Side-chain recognition between a helical minibinder and an archaeal peptidyl-tRNA hydrolase

The starting design was an 84-residue minibinder that lay with three helices and a loop against an archaeal peptidyl-tRNA hydrolase. All structures and outcomes described here came from computation, and none from experiment.

Target: MESPLTRCTHWVILPSPFGLAPSCTVISAVWNRPIRSKNRLWSTMSSTDNAPTMALIVREDLNLSPGKTAAQCAHAAVEITLVARRQSKRLYQAWRENGGRKIVLNAENMVALDDIVADISHGVIWHLVKDAGHTEVAPGTVTVLGLLGPRRTVDRLVGHLETL

Starting design: SDEEEEEILLKFFDTVMYMEYDELEKVMMMLLSLLVEVEEAKKSSSGGGAKILQEMIETILVMIEIVFDVMEEAAEEEEEEDSD

In silico complex, binder last:
């Protein structure tokens, strides 16, 4: 088990934007801080209920057929999965190990999708699907927004939406 | 106020829990820089201001512990992949 001083020394080796190192007061505070001082918070943070979730948000105003909706959602799911596997392996692996949970939701229109995108935080993988224009909508029309992230984060973003 | 701190820490944990190791290093550096700034501000403060800054320091230290634990987990996951 590493001592708190070894842990602090490890951190000091990393580059600092200000060229500053923790003071002796900071090192002492880390040494004396109980790791599990907030047992209730720790239990909540470690909950498996926060396993990653994929949300697929379709535009209600486009009135897409069920087949088109299914195809657009599949497109989003594939793109997000490939990006996650390549760029966010820890998120991807946790998602796969916990059942690859997916939920399909309705957004009223494009403005609703834009509002969600504006609120996306770090750690969420997202993709906007644009239709090629072969059938029901004009080329370049955004049809689905896909999200992948921790369940609590995804729920904060889209929990107000109804399921399809 | 304790409930507000817990909610802030929960959102922070959700933000970092699946970050890759190199991203976690950047977050750690930002937290250490912030800690230095708040500690310096506390040195020139008194009374209620110093107490508020001390509470900020304690919250930042919990965040550092969270990031360190996540970094350990991420590093262990990388070792398992490399051994395959």
């Amino acid at each position: 088990m590493e001592s708190p001083l070894t842990r602090c020394t490890h951190w000091v080796i990393l580059p600092s934007p200000f060229g500053l190192a923790p003071s002796c007061t900071v090192i002492s505070a880390v040494w004396n801080r109980p790791i599990r001082s907030k047992n209730r918070l720790w239990s909540t943070m470690s909950s498996t209920d926060n396993a990653p979730t994929m949300a697929l948000i379709v535009r209600e105003d486009l009135n897409l057929s069920p087949g088109k909706t299914a195809a657009q959602c599949a497109h989003a799911a594939v793109e997000i999965t490939l990006v996650a596997r390549r760029q966010s392996k820890r998120l991807y692996q946790a998602w796969r190990e916990n059942g690859g949970r997916k939920i399909v939701l309705n957004a009223e229109n494009m403005v609703a999708l834009d509002d969600i995108v504006a609120d996306i935080s770090h750690g969420v993988i997202w993709h906007l699907v644009k239709d090629a224009g072969h059938t029901e909508v004009a080329p370049g029309t955004v049809t689905v927004l896909g999200l992948l992230g921790p369940r609590r984060t995804v729920d904060r973003l889209v929990g107000h939406l109804e399921t399809l | 106020s304790d409930e507000e701190e817990e909610e802030i820490l929960l959102k922070f944990f959700d933000t970092v829990m699946y970050m890759e190791y190199d991203e976690l290093e950047k977050v750690m550096m930002m937290l250490l820089s912030l800690l230095v700034e708040v500690e310096e501000a506390k040195k020139s403060s008194s009374g209620g201001g110093a107490k508020i800054l001390q509470e900020m320091i304690e919250t930042i230290l919990v965040m550092i512990e969270i990031v360190f634990d996540v970094m350990e987990e991420a590093a262990e996951e990388e070792e398992e992949e490399d051994s395959d």

On the binder's first helix, L10 and F13 rested on target M45, while D14 reached target N50, R152 and R156. In the following loop, Y18 nestled among target P52, L91, A94 and P150. The second helix touched the target around W11 and V26, and the third ran past its R33, W42, K89 and R90. This was the first working design, and each variant was built from and compared with the working design of the time.

The first variant, D69P/E73M, replaced two acids in the third helix: D69 lay against target W42, and E73 grazed target R90. It came out behind in the prediction. The new residues kept similar contacts, but the binder shifted, and its M17 left target P150. Proline lacks a backbone hydrogen-bond donor and may have disturbed the helix, although its effect was not tested alone.

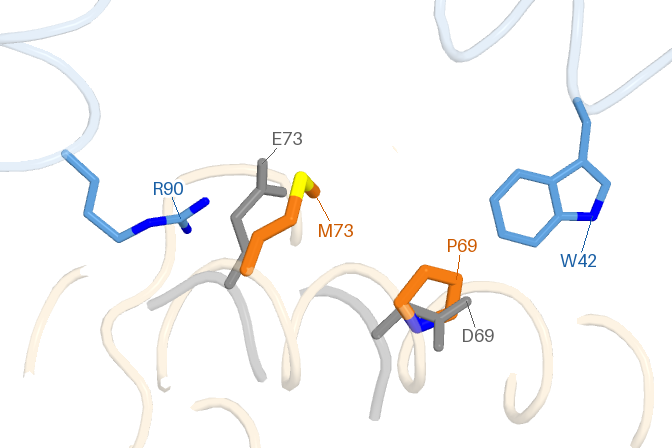
D69P/E73M beside target W42 and R90, with old side chains in gray, new ones in orange and target residues in blue. These views use one predicted model apiece and draw its polar contacts as dashes; only those that persist from model to model count as bonds in the text.

D14E/E20R/E77Q altered three more acids. D14 had a hydrogen bond to target N50 and salt bridges to R152 and R156, E20 bonded to the target backbone at K89 and R90, and E77 paired with R90. This variant was expected to be a much weaker binder. E14 kept the R156 bridge but traded N50 and R152 for M45 and T153, R20 lost the backbone bonds, and Q77 offered R90 only a hydrogen bond. Losing polar contacts at both basic patches probably contributed.

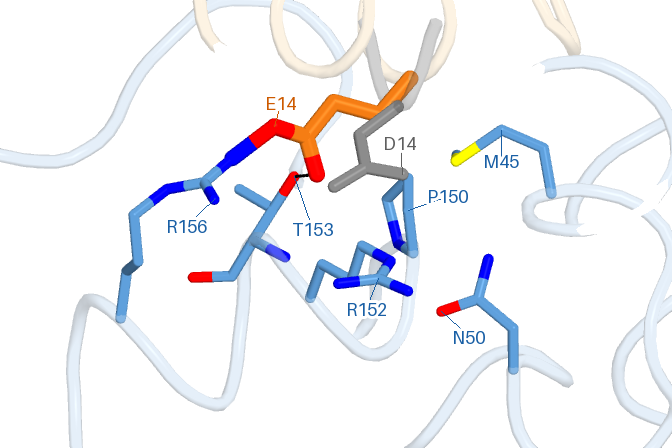
D14E with target M45, N50, P150, R152, T153 and R156.

E20D/E77F revisited the two glutamates that contacted the target's K89–R90 segment. The prediction put it ahead, and it became the working design. D20 had no lasting contact, but F77 lay against target K89, R90 and Q93, and in the shifted pose binder E73 took over the salt bridge to R90. Lysine and arginine have long hydrocarbon stems, so the ring plausibly added nonpolar contact while a nearby acid satisfied the charge.

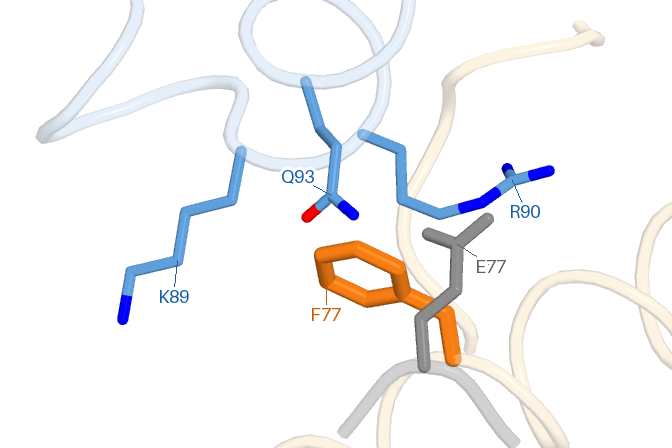
E77F with target K89, R90 and Q93.

D14M/E76K/F77E changed the aspartate bound to target N50, R152 and R156, a glutamate without a steady partner, and the newly placed ring. It fell far behind in the prediction. M14 touched N50 and R152 without polar bonds, K76 found no partner, and E77 paired with R90 as binder E73 lost that bridge. Either the missing carboxylate at 14 or the missing ring could have been responsible.

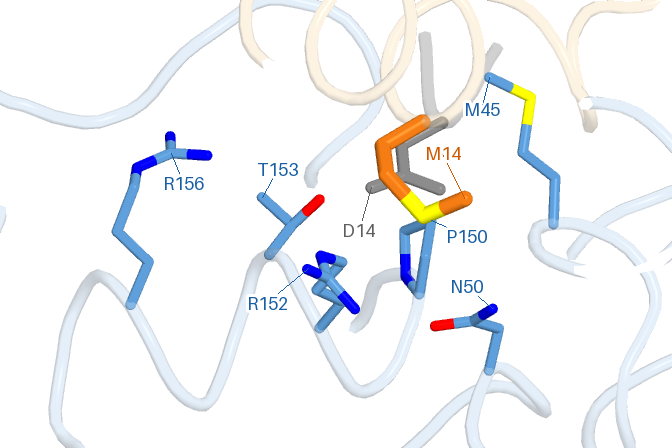
D14M with target M45, N50, P150, R152, T153 and R156.

In K11R/D14E both charges were preserved. K11 had lain against target R156, close to the aspartate's polar network. A weaker binder was predicted. R11 sat much as the lysine had, while E14 bridged to R152 and bonded to T153 but lost N50 and R156. The binder also moved, taking its I66 off target M45. The extra methylene at 14 seemed to put the carboxylate out of register with its former partners.

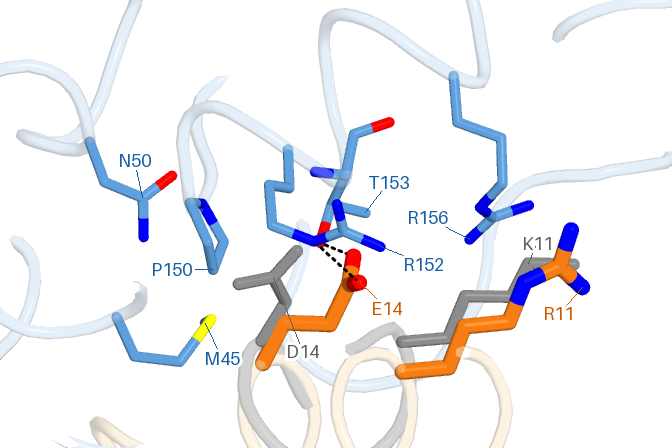
D14E and K11R with target M45, N50, P150, R152, T153 and R156.

S33I/E65Y replaced a second-helix serine that had no steady contact and a third-helix glutamate then resting on target I35 and W42. The variant came out about level in the prediction. I33 also stayed clear of the target, while Y65 met V30, W31 and I35, and binder D69 left target W42. One set of contacts had apparently been exchanged for another of similar value, and the working design was kept.

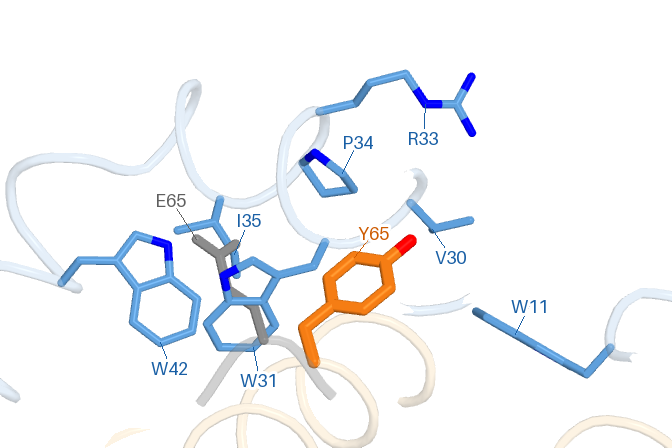
E65Y with target W11, V30, W31, R33, P34, I35 and W42.

K11E/D14E/S33M reversed the charge beside target R156, lengthened the aspartate bound to N50 and both arginines, and replaced the unengaged serine. The expectation was of a much weaker binder. E11 only brushed R156, and M33 only brushed target P22. E14 bridged to both arginines, yet the N50 bond was again absent and binder I66 again left target M45. Matching charges were evidently insufficient, which suggested that the geometry at 14 mattered too.

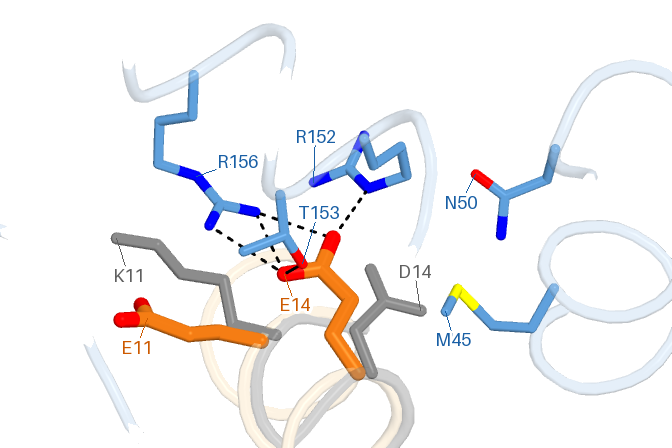
D14E and K11E with target M45, N50, R152, T153 and R156.

D14H/T15H put histidines in place of that same aspartate and its neighbor, which rested on target H122. The prediction placed it far behind. H15 added a hydrogen bond to the H122 backbone, but H14 touched N50 and R152 without polar bonds, and binder L9 and L10 lost target L41 and T44, respectively. A largely neutral ring was probably a poor substitute for a small anion beside two arginines.

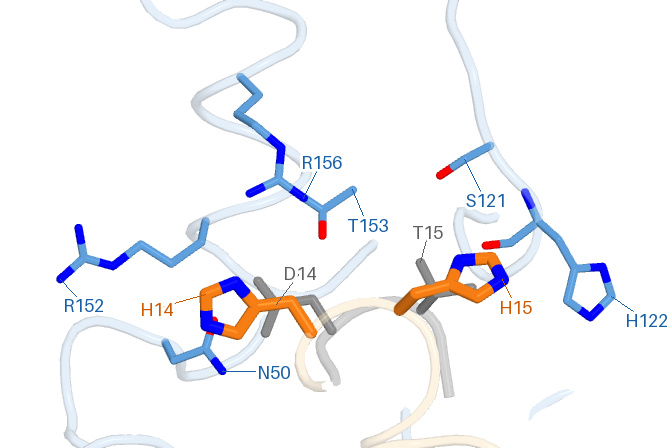
D14H/T15H with target N50, S121, H122, R152, T153 and R156.

E72R/E81Q concerned the third helix, where E72 had no steady partner and E81 formed a salt bridge with target K89. Predicted binding was essentially unchanged, and neither mutation was kept. R72 skimmed target I35, and Q81 skimmed Q93. The lost bridge had probably been worth little, as is common for exposed ion pairs near a chain's end.

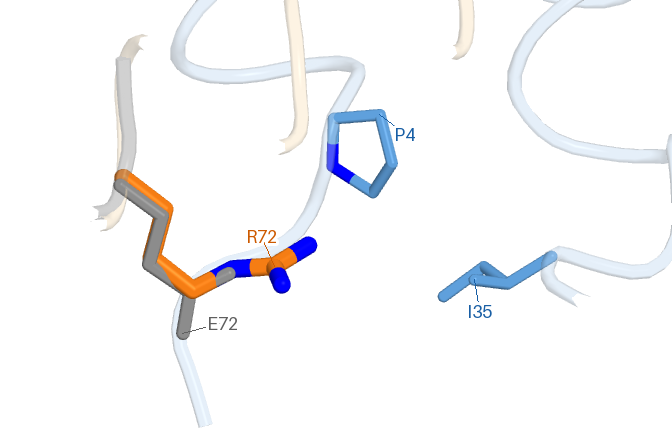
E72R with target P4 and I35.

K11R/G48E/E72I combined a change at the lysine against target R156 with two at third-helix positions lacking steady contacts. It was expected to be a stronger binder and became the working design. R11 remained beside R156 despite their like charges, and neither E48 nor I72 engaged the target. The pose shifted, releasing binder L9 from target L41 and binder T15 from target H122. These contacts did not explain the gain, though replacing glycine may have steadied the helix.

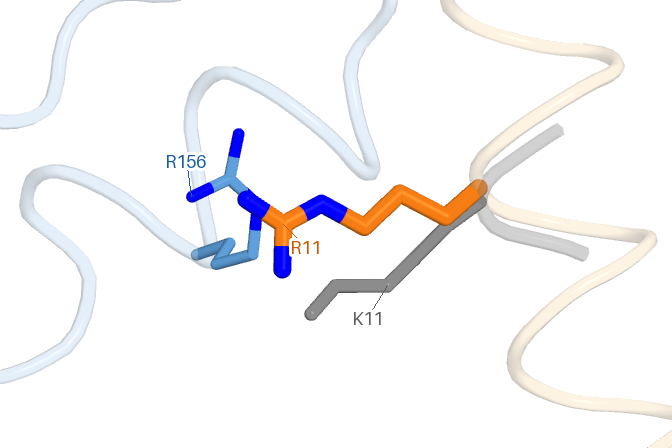
K11R with target R156.

L10F/Q54E enlarged the leucine lying on target T44 and M45 and charged a glutamine that had no steady partner. This variant came out behind in the prediction. F10 kept both contacts and added target L41, while E54 remained unengaged. The wider contact brought no net benefit, perhaps because a rigid ring fitted this helical surface less well than leucine.

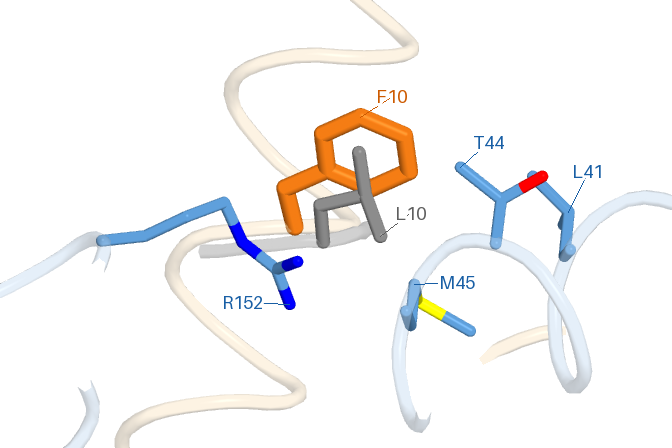
L10F with target L41, T44, M45 and R152.

L61E/F77E placed acids at a leucine that grazed target R33 and at the phenylalanine covering target K89, R90 and Q93. Much weaker binding was predicted. E61 formed a salt bridge with R33 and E77 one with R90, but position 77 no longer reached K89 or Q93. Both variants containing F77E had thus fallen far behind, suggesting that the ring was worth more than an ion pair, although neither isolated it.

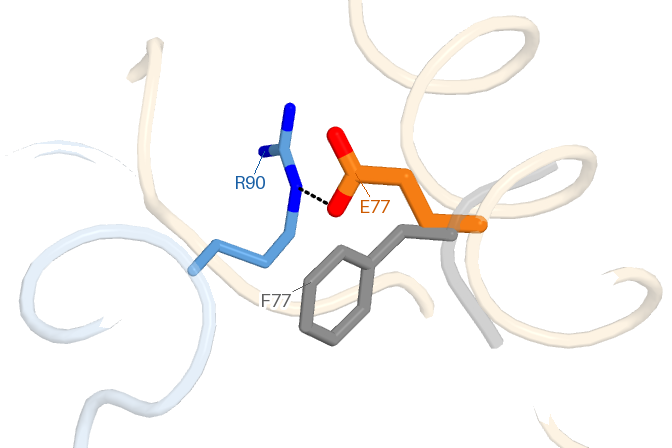
F77E with target R90, the previous binder superimposed on the new pose.

In E5M/L10A/I64Y, the outgoing residues were a glutamate paired with target R36, the leucine on target T44 and M45, and an isoleucine with no steady contact. The variant trailed the working design in the prediction. Y64 lay on target W11 and bonded to its backbone, but M5 lost the bridge and A10 merely grazed target R152. The first helix's losses probably outweighed the tyrosine's gains.

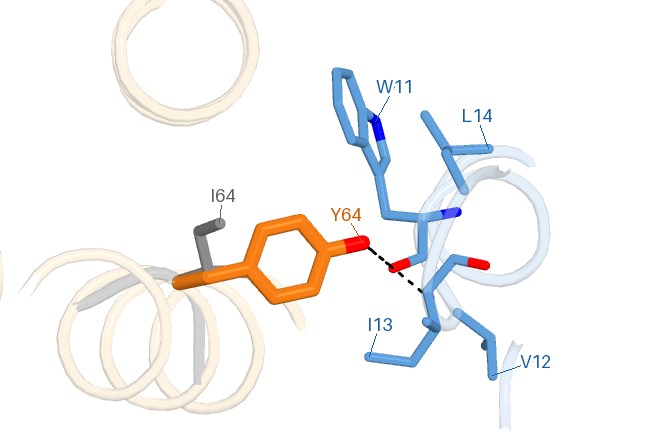
I64Y with target W11, V12, I13 and L14, the previous binder superimposed on the new pose.

Y21N/M28Q/E79Y changed three residues that had no lasting contact with the target. It was expected to be a far weaker binder. The pose shifted, but none of the replacements engaged the target, so direct contacts offered no explanation. Making two bulky second-helix residues more polar might have loosened the binder's own fold.

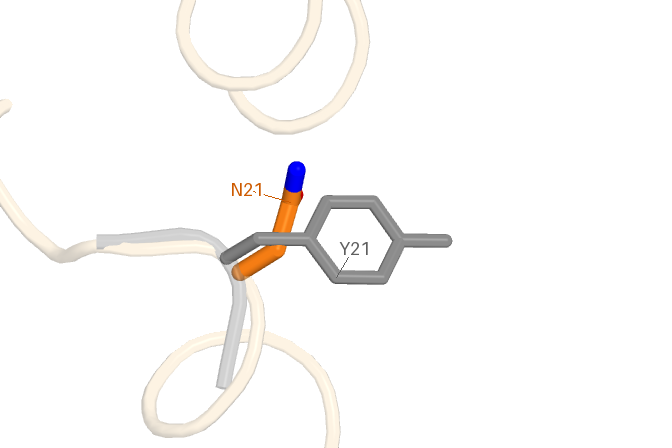
Y21N, with the previous binder superimposed on the new pose and no target residue near enough to draw.

L35Y/K43I/A74V replaced two second-helix residues then free of the target and an alanine lying against target R90. The prediction left it behind. Y35 reached target V26, I43 touched nothing steadily, and V74 stayed on R90. No lost contact accounted for the result, though valine favors a helix less than alanine does and may have sat awkwardly there.

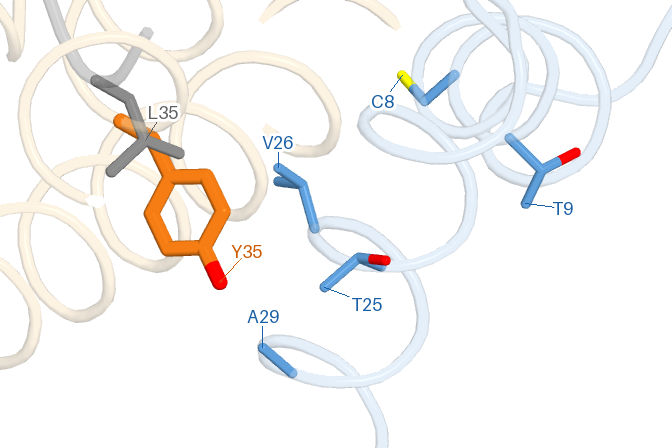
L35Y with target C8, T9, T25, V26 and A29.

E5A/E65R/I66L altered the glutamates then paired with target R36 and R33, along with the isoleucine on target W42 and M45. It was expected to be a weaker binder. Both salt bridges vanished, R65 bonded to the target's V30 backbone but sat near its like-charged K38, and L66 kept only M45. Replacing acids with alanine and arginine probably suited this basic stretch poorly, and the lost W42 contact may have added to the cost.

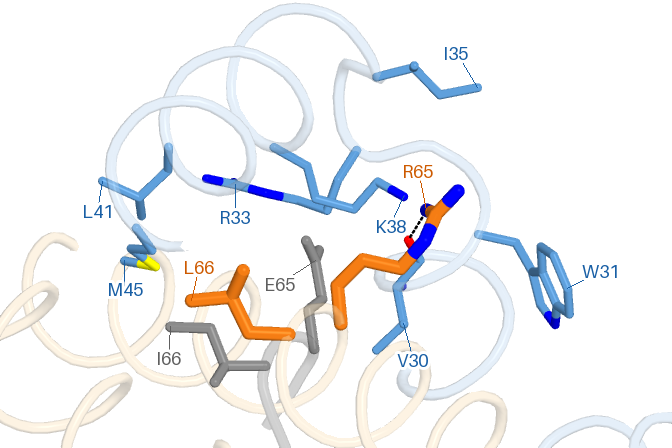
E65R and I66L with target V30, W31, R33, I35, K38, L41 and M45.

The best design overall carried E20D/E77F and K11R/G48E/E72I. It came out ahead of the starting design in the prediction, and its interface was modelled with confidence.

Final design: SDEEEEEILLRFFDTVMYMDYDELEKVMMMLLSLLVEVEEAKKSSSGEGAKILQEMIETILVMIEIVFDVMIEAAEFEEEEDSD

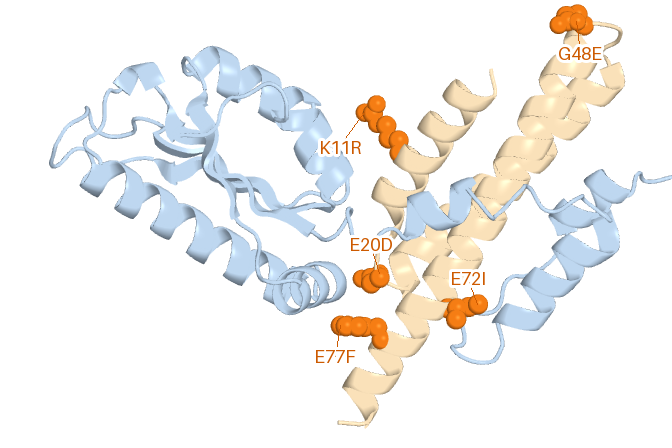
The final complex, with the target in pale blue, the binder in pale orange and side chains that differ from the start as orange spheres.

The predictions favored a binder that met this basic target with well-placed acids and fitted nonpolar groups, although mutations always came in combination. Position 14 called for aspartate, bonded to target N50 and R152: every variant with glutamate, methionine or histidine there fell behind. Position 77 favored an aromatic ring across target K89, R90 and Q93, with binder E73 supplying the countercharge. Leucine at 10 and isoleucine at 66 suited the surface around target M45, and glutamate at 5 suited target R36. Position 65 tolerated glutamate or tyrosine. Binder F13 on target M45 and the M17–Y18–M19 segment near target R90 and P150 also carried the interface, but were never varied.

The changes to avoid, by these predictions, were lengthening or neutralizing D14, exchanging F77 for an acid, resizing L10, placing a positive charge near target K38 and putting proline in the third helix. Extra contacts or salt bridges did not by themselves improve predicted binding, and even residues away from the target could not safely be changed at will.